A nanobody at the surface of a bacterial acylphosphatase

An aspartate juts from a helix of the target, an acylphosphatase from a Poribacteria bacterium, with an arginine one turn away and an acidic loop nearby. The binder is a nanobody that meets this surface with its CDR loops and part of its framework. Every structure and outcome here is computed, and none is measured.

Target sequence: MVVAFDVRVSGRVQGVGYRYYARACADTAGVAGYVRNVPNGMVEAVIVGSAEACDEMLRALRKGPLGGRVDDVTAHRLSPPPRYDDFRVTY

Starting nanobody: QVQLVESGGGLVQAEGSLRLSCLVSGDTLDAIAMGWYRQAPGKQREFVARIWRSGSTYYADSVRGRFTISKDNSKKTLYLQMGSLQPEDTAVYYCRLNGGSTYWGQGTQVTVSS

Here is the predicted structure of the unmutated complex.
Amino acid sequence: MVVAFDVRVSGRVQGVGYRYYARACADTAGVAGYVRNVPNGMVEAVIVGSAEACDEMLRALRKGPLGGRVDDVTAHRLSPPPRYDDFRVTY
Amino acid sequence: QVQLVESGGGLVQAEGSLRLSCLVSGDTLDAIAMGWYRQAPGKQREFVARIWRSGSTYYADSVRGRFTISKDNSKKTLYLQMGSLQPEDTAVYYCRLNGGSTYWGQGTQVTVSS
Repeated sequence: MVVAFDVRVSGRVQGVGYRYYARACADTAGVAGYVRNVPNGMVEAVIVGSAEACDEMLRALRKGPLGGRVDDVTAHRLSPPPRYDDFRVTY
Repeated sequence: QVQLVESGGGLVQAEGSLRLSCLVSGDTLDAIAMGWYRQAPGKQREFVARIWRSGSTYYADSVRGRFTISKDNSKKTLYLQMGSLQPEDTAVYYCRLNGGSTYWGQGTQVTVSS
């Protein structure tokens, strides 16, 4: 069953390559969706895939790139799961 | 039920080429992406290449420029064209489909001799 999550990441996560780190992680885990910076300093993502692939992606998002610091990751299930055909960095 | 069957592996000399195929059967309406992974003896399975439902592709750094992933929807087949093969490319290569579930093939052995 395809599942989806709305994900918010706080910390020092903007301007540190987080979005491109997230894209690489999504490519390796095989989840679709997007990642973007939001005005409040957080990173927002939507991830869509199998439960296993989404778990892999969430673990990677909690780790983050070497140049940043991840303070918190929250994830909320989206129902119905939105449709995406790849994973993109948006602005 | 989705089934994935890899073929095209074998023994090849360094700098040689092989094309792997992955035949897909079953219902793939919820498929989002397909990819290739490999596992060398004594190592963890590693990502090789991804092709998305959109047609976009992504490659591991170790194979970028040497390998090309593609698919033929009419034949329900995913391909991996491998060029400039080196002994470190020796591994069992697995096809993966990501959708509502994750599916793996049985793997096909690629051995690159020096």

Numbering runs sequentially along each chain and follows no antibody scheme. The aspartate is the target's D27, and all substitutions are in the binder.

Next to the running best, which is the starting design, the R50L candidate is predicted to bind about equally well. In CDR2, arginine hydrogen-bonds to the backbone of target D27 and T28, whereas leucine only rests against D27. Binder R96 picks up backbone bonds to target T28 and A29, which may compensate. R50 stays.

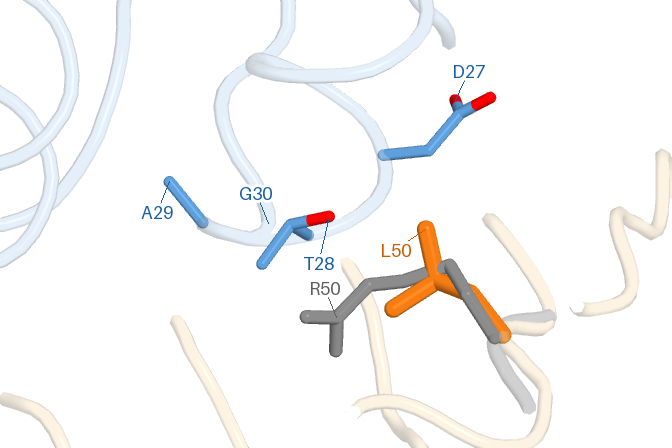
R50L beside target D27, T28, A29 and G30, with the old side chain gray, the new one orange and target residues blue. These views use one predicted model apiece and draw its polar contacts as dashes; the text goes by what most predictions agree on, which may be fewer bonds.

For S54T, the prediction is little change in affinity. This CDR2 serine hydrogen-bonds to target D86 and pairs backbones with D85. Threonine keeps only the packing against D85, so those bonds appear dispensable. S54 stays.

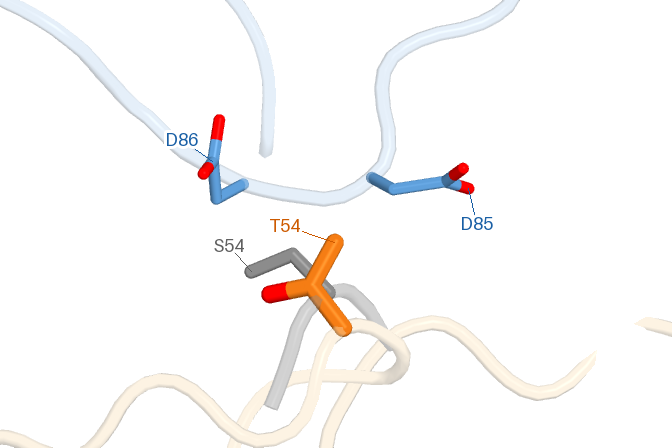
S54T with target D85 and D86.

The W52H+G100Y change seems to hurt predicted binding. Binder W52, in CDR2, lies across target A26, D27, G30, V31, A32, D86 and F87, while G100, in CDR3, pairs backbones with target M1. The candidate yields no reliable pose. Either the smaller ring or the bulk replacing glycine could be responsible, and both substitutions are dropped.

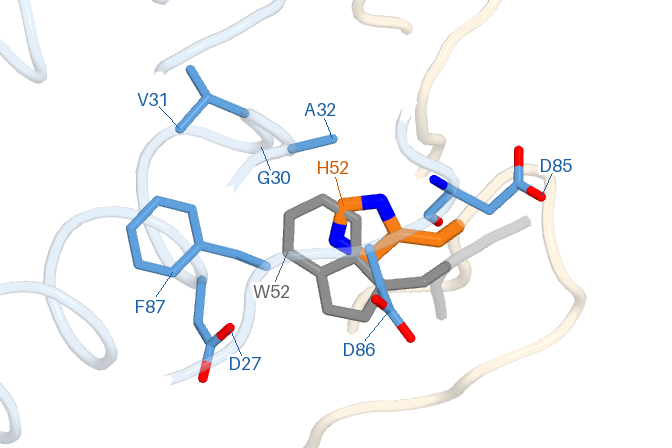
W52H with target D27, G30, V31, A32 and D85 to F87.

For the N98D candidate, the computed verdict is an improved binder. In CDR3, asparagine packs against target G30, while aspartate only grazes A29 and G30. The benefit may be indirect, since binder S56 now hydrogen-bonds to target D86 and binder R96 to the backbone of target A29. N98D is carried forward.

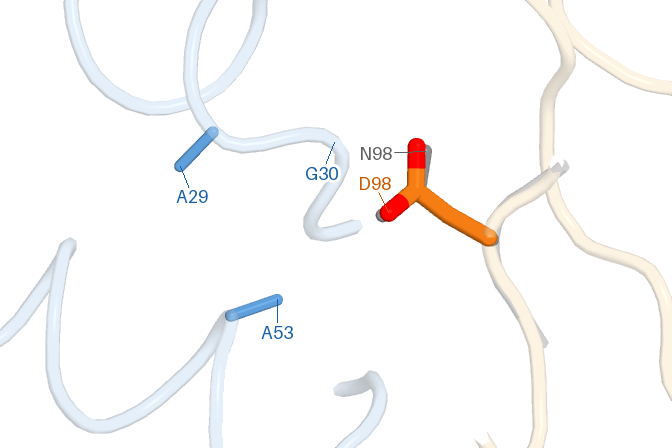
N98D with target A29, G30 and A53.

Against the running best, Y58R is predicted to bind far better. The CDR2 tyrosine merely leans on target D27. Arginine forms a salt bridge with it and also packs against target R23, despite their like charges, while binder F47 gains contact with D27. Pairing with the carboxylate plausibly outweighs the repulsion, and Y58R is kept.

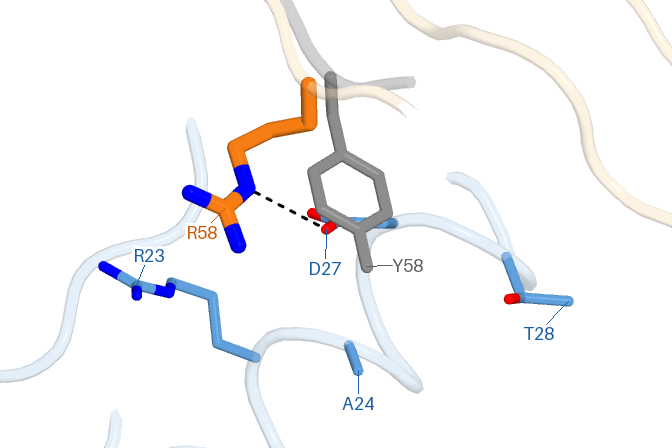
Y58R with target R23, A24, D27 and T28.

With D30S+T102I, the models flag a possible affinity gain. Binder position 30, in CDR1, hardly reaches target V2 with either residue. In CDR3, threonine's hydrogen bond to target S50 gives way to isoleucine packing against target E52 and A53. Added nonpolar contact or the loss of a negative charge could help, but neither is isolated here. Both substitutions join the running best.

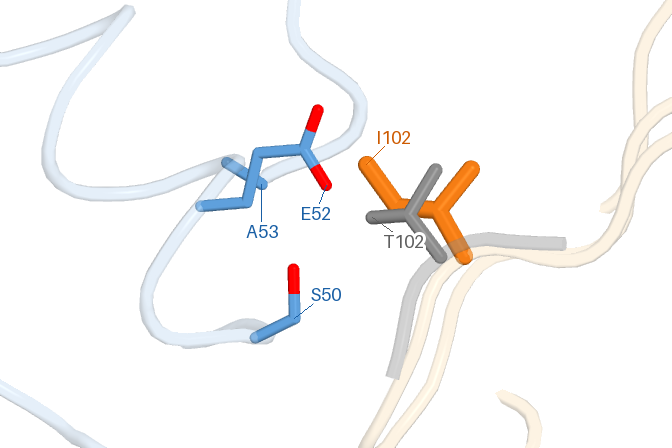
T102I with target S50, E52 and A53.

The R58Y reversal seems to hurt predicted binding badly. Tyrosine packs against target A24 and D27 but cannot form the salt bridge. Binder W52 gains a hydrogen bond to D27, which evidently does not make up the loss. R58 stays.

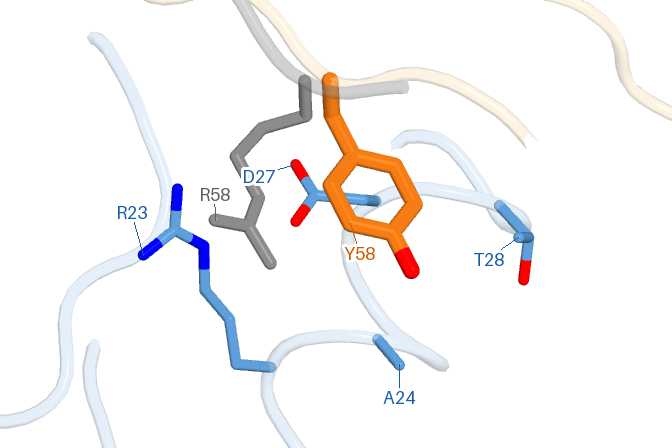
R58Y with target R23, A24, D27 and T28.

R58K comes out of the computation as a much impaired binder. Lysine still touches target D27, but loses both the salt bridge and the packing against R23. Positive charge alone thus seems insufficient. Arginine's longer reach and flat guanidinium group, which can meet both oxygens of a carboxylate, probably matter, and it is retained.

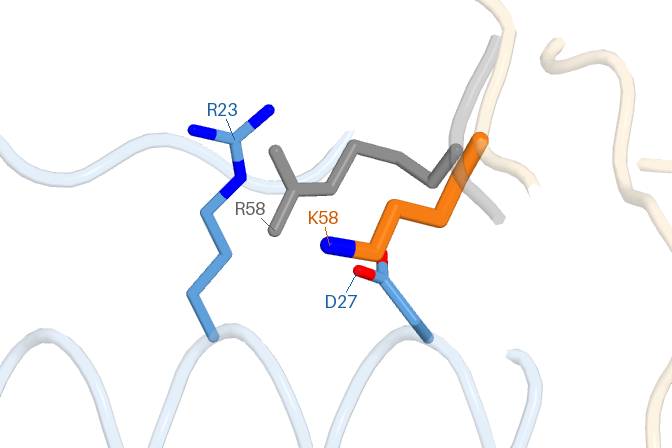
R58K with target R23 and D27.

Next to the running best, R50L+W52L is predicted to bind far worse. Binder L50 keeps contact with target G30 but loses the bond to the D27 backbone. Binder L52 touches only target D85 and D86, leaving the patch that tryptophan covers, and binder R53 loses its backbone bonds to that loop. Since R50L alone is tolerated in an earlier design, W52L is the likelier cause. Neither is kept.

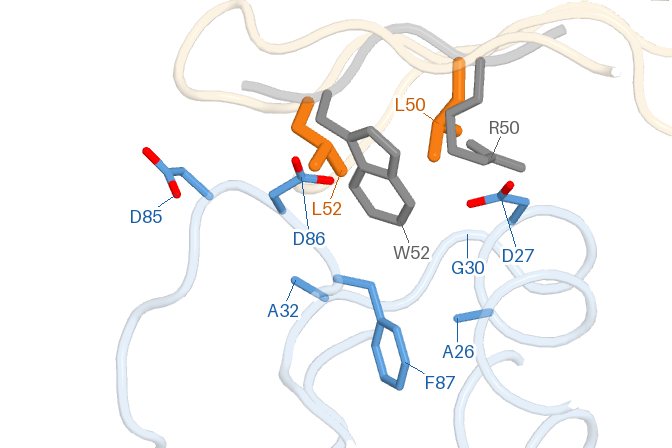
R50L+W52L with target A26, D27, G30, A32 and D85 to F87.

For W52F, the models suggest little effect on affinity. Phenylalanine also gives up the broad patch for target D85 and D86, while framework Y37 of the binder gains contacts with target D27 and T28. A large aromatic ring may be what this position needs, although its contacts alone do not distinguish it from leucine. W52 stays.

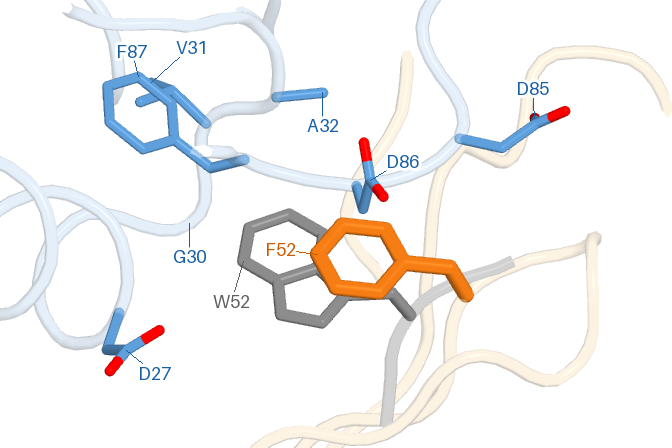
W52F with target D27, G30, V31, A32 and D85 to F87.

The S30F change seems to do nothing to predicted binding. Serine only brushes target V2, and phenylalanine finds no lasting contact. This CDR1 position apparently lies at the rim, where extra bulk buys nothing, so S30 stays.

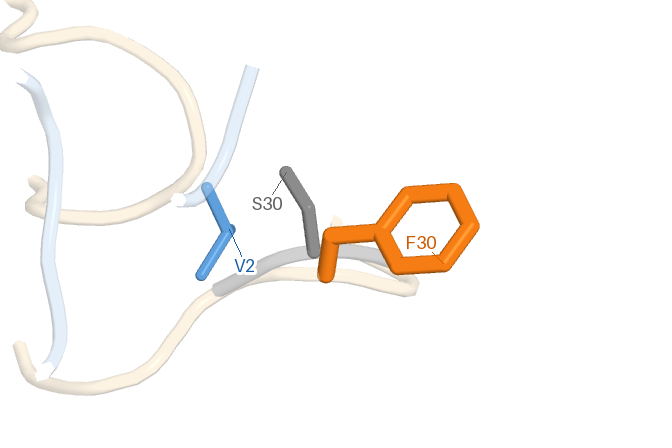
S30F with target V2.

For D98Q+S101G, the computed verdict is a much impaired binder. Glutamine reaches farther than aspartate, hydrogen-bonding to target S50 and the G30 backbone. Binder position 101 goes from grazing target S50 to grazing E52. Meanwhile, binder W52 loses target G30 and F87. The new bonds may shift the pose, or glycine may loosen CDR3, and the pair is discarded.

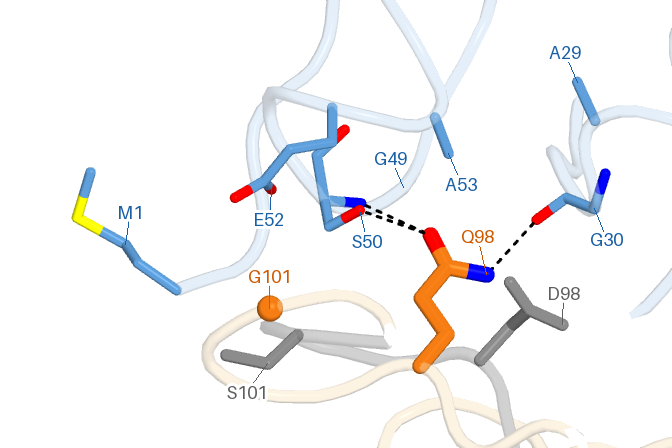
D98Q+S101G with target M1, A29, G30, G49, S50, E52 and A53.

Compared with the running best, W52K is expected to bind far worse. No dependable pose emerges, so there are no new contacts to read. A flexible, charged chain is presumably a poor replacement for a ring lying over target A26, V31, A32 and F87. W52 stays.

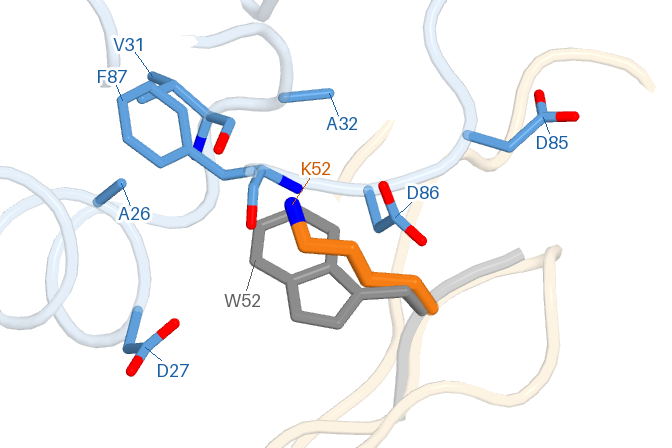
W52K laid onto the earlier design's pose, with target A26, D27, V31, A32 and D85 to F87.

R53Q+S101D registers as roughly neutral for predicted affinity. Binder R53, in CDR2, forms a salt bridge with target D85 and bonds to the Y84 and D85 backbone, but sits near the like-charged R83. Glutamine holds no stable contact, and binder position 101 still only skims target S50. Relief from repulsion may offset the lost bridge. The running best is unchanged.

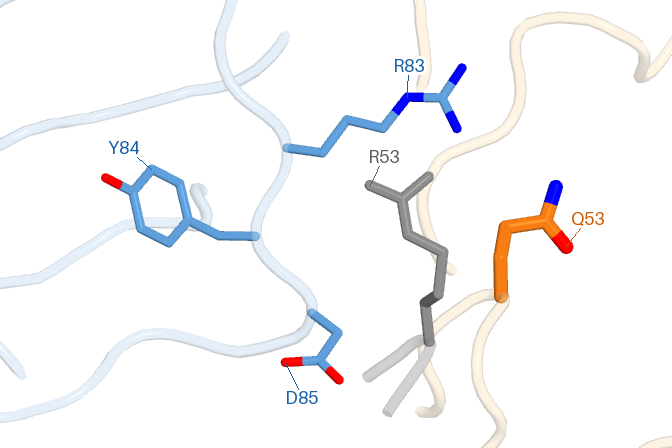
R53Q with target R83, Y84 and D85.

The R58S+D98T change seems to cost a great deal of predicted affinity. Serine hydrogen-bonds to target D27 but loses the salt bridge and the R23 contact, while threonine, like aspartate, touches the target only lightly. Losing arginine fits the other results at binder position 58, though D98T may contribute. Neither is kept.

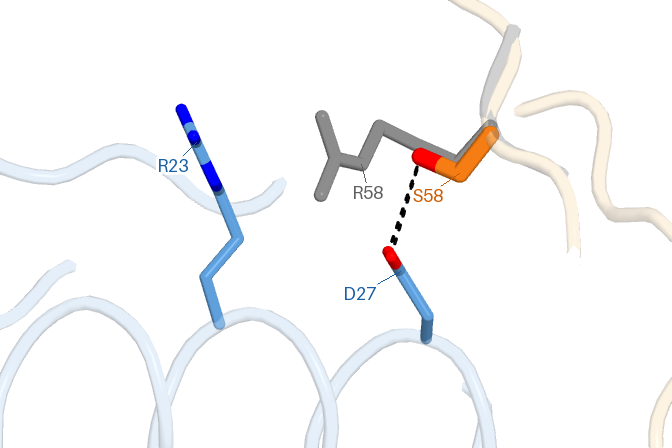
R58S with target R23 and D27.

The I102N candidate is computed to be an equivalent binder. Asparagine trades packing against target E52 and A53 for a hydrogen bond to target S50, like the one the original threonine makes. Either kind of contact seems to serve, which cautions against crediting the earlier paired gain to nonpolar packing. I102 stays.

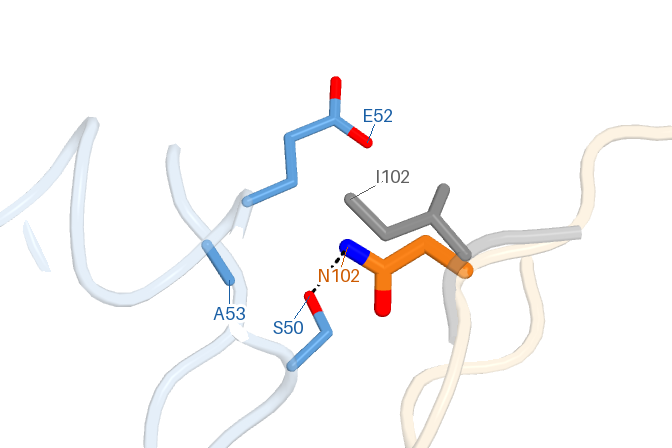
I102N with target S50, E52 and A53.

The best design overall carries D30S+Y58R+N98D+T102I. It is predicted to bind far better than the start, with a confidently modelled interface.

Final nanobody: QVQLVESGGGLVQAEGSLRLSCLVSGDTLSAIAMGWYRQAPGKQREFVARIWRSGSTRYADSVRGRFTISKDNSKKTLYLQMGSLQPEDTAVYYCRLDGGSIYWGQGTQVTVSS

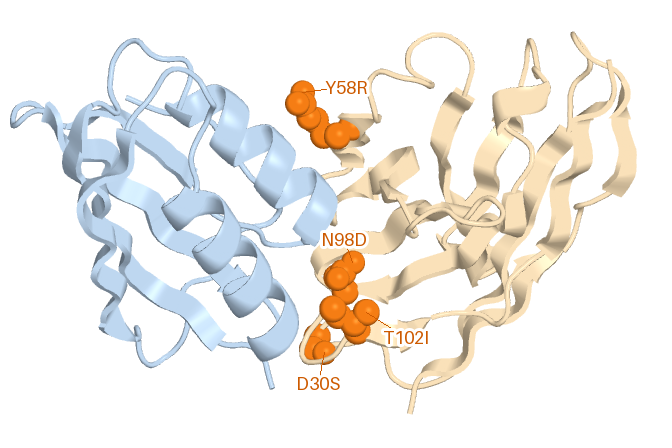
The final complex, with the target pale blue, the binder pale orange and side chains that differ from the start as orange spheres.

The predictions favor two anchors in the binder's CDR2. Position 58 wants arginine, bridging to target D27 and lying against R23. Position 52 wants a large aromatic ring, either tryptophan over the patch around target G30, V31, A32 and F87, or phenylalanine against D85 and D86. In CDR3, aspartate is favored over asparagine at position 98, despite little direct contact. Binder positions 30, 50, 53, 54 and 102 tolerate the alternatives tried, even where hydrogen bonds or a salt bridge disappear.

The predictions argue against tyrosine or lysine at binder position 58 and lysine at 52. Serine at 58, leucine or histidine at 52, glutamine or threonine at 98, tyrosine at 100 and glycine at 101 also deserve caution, though each appears only within an unfavorable pair.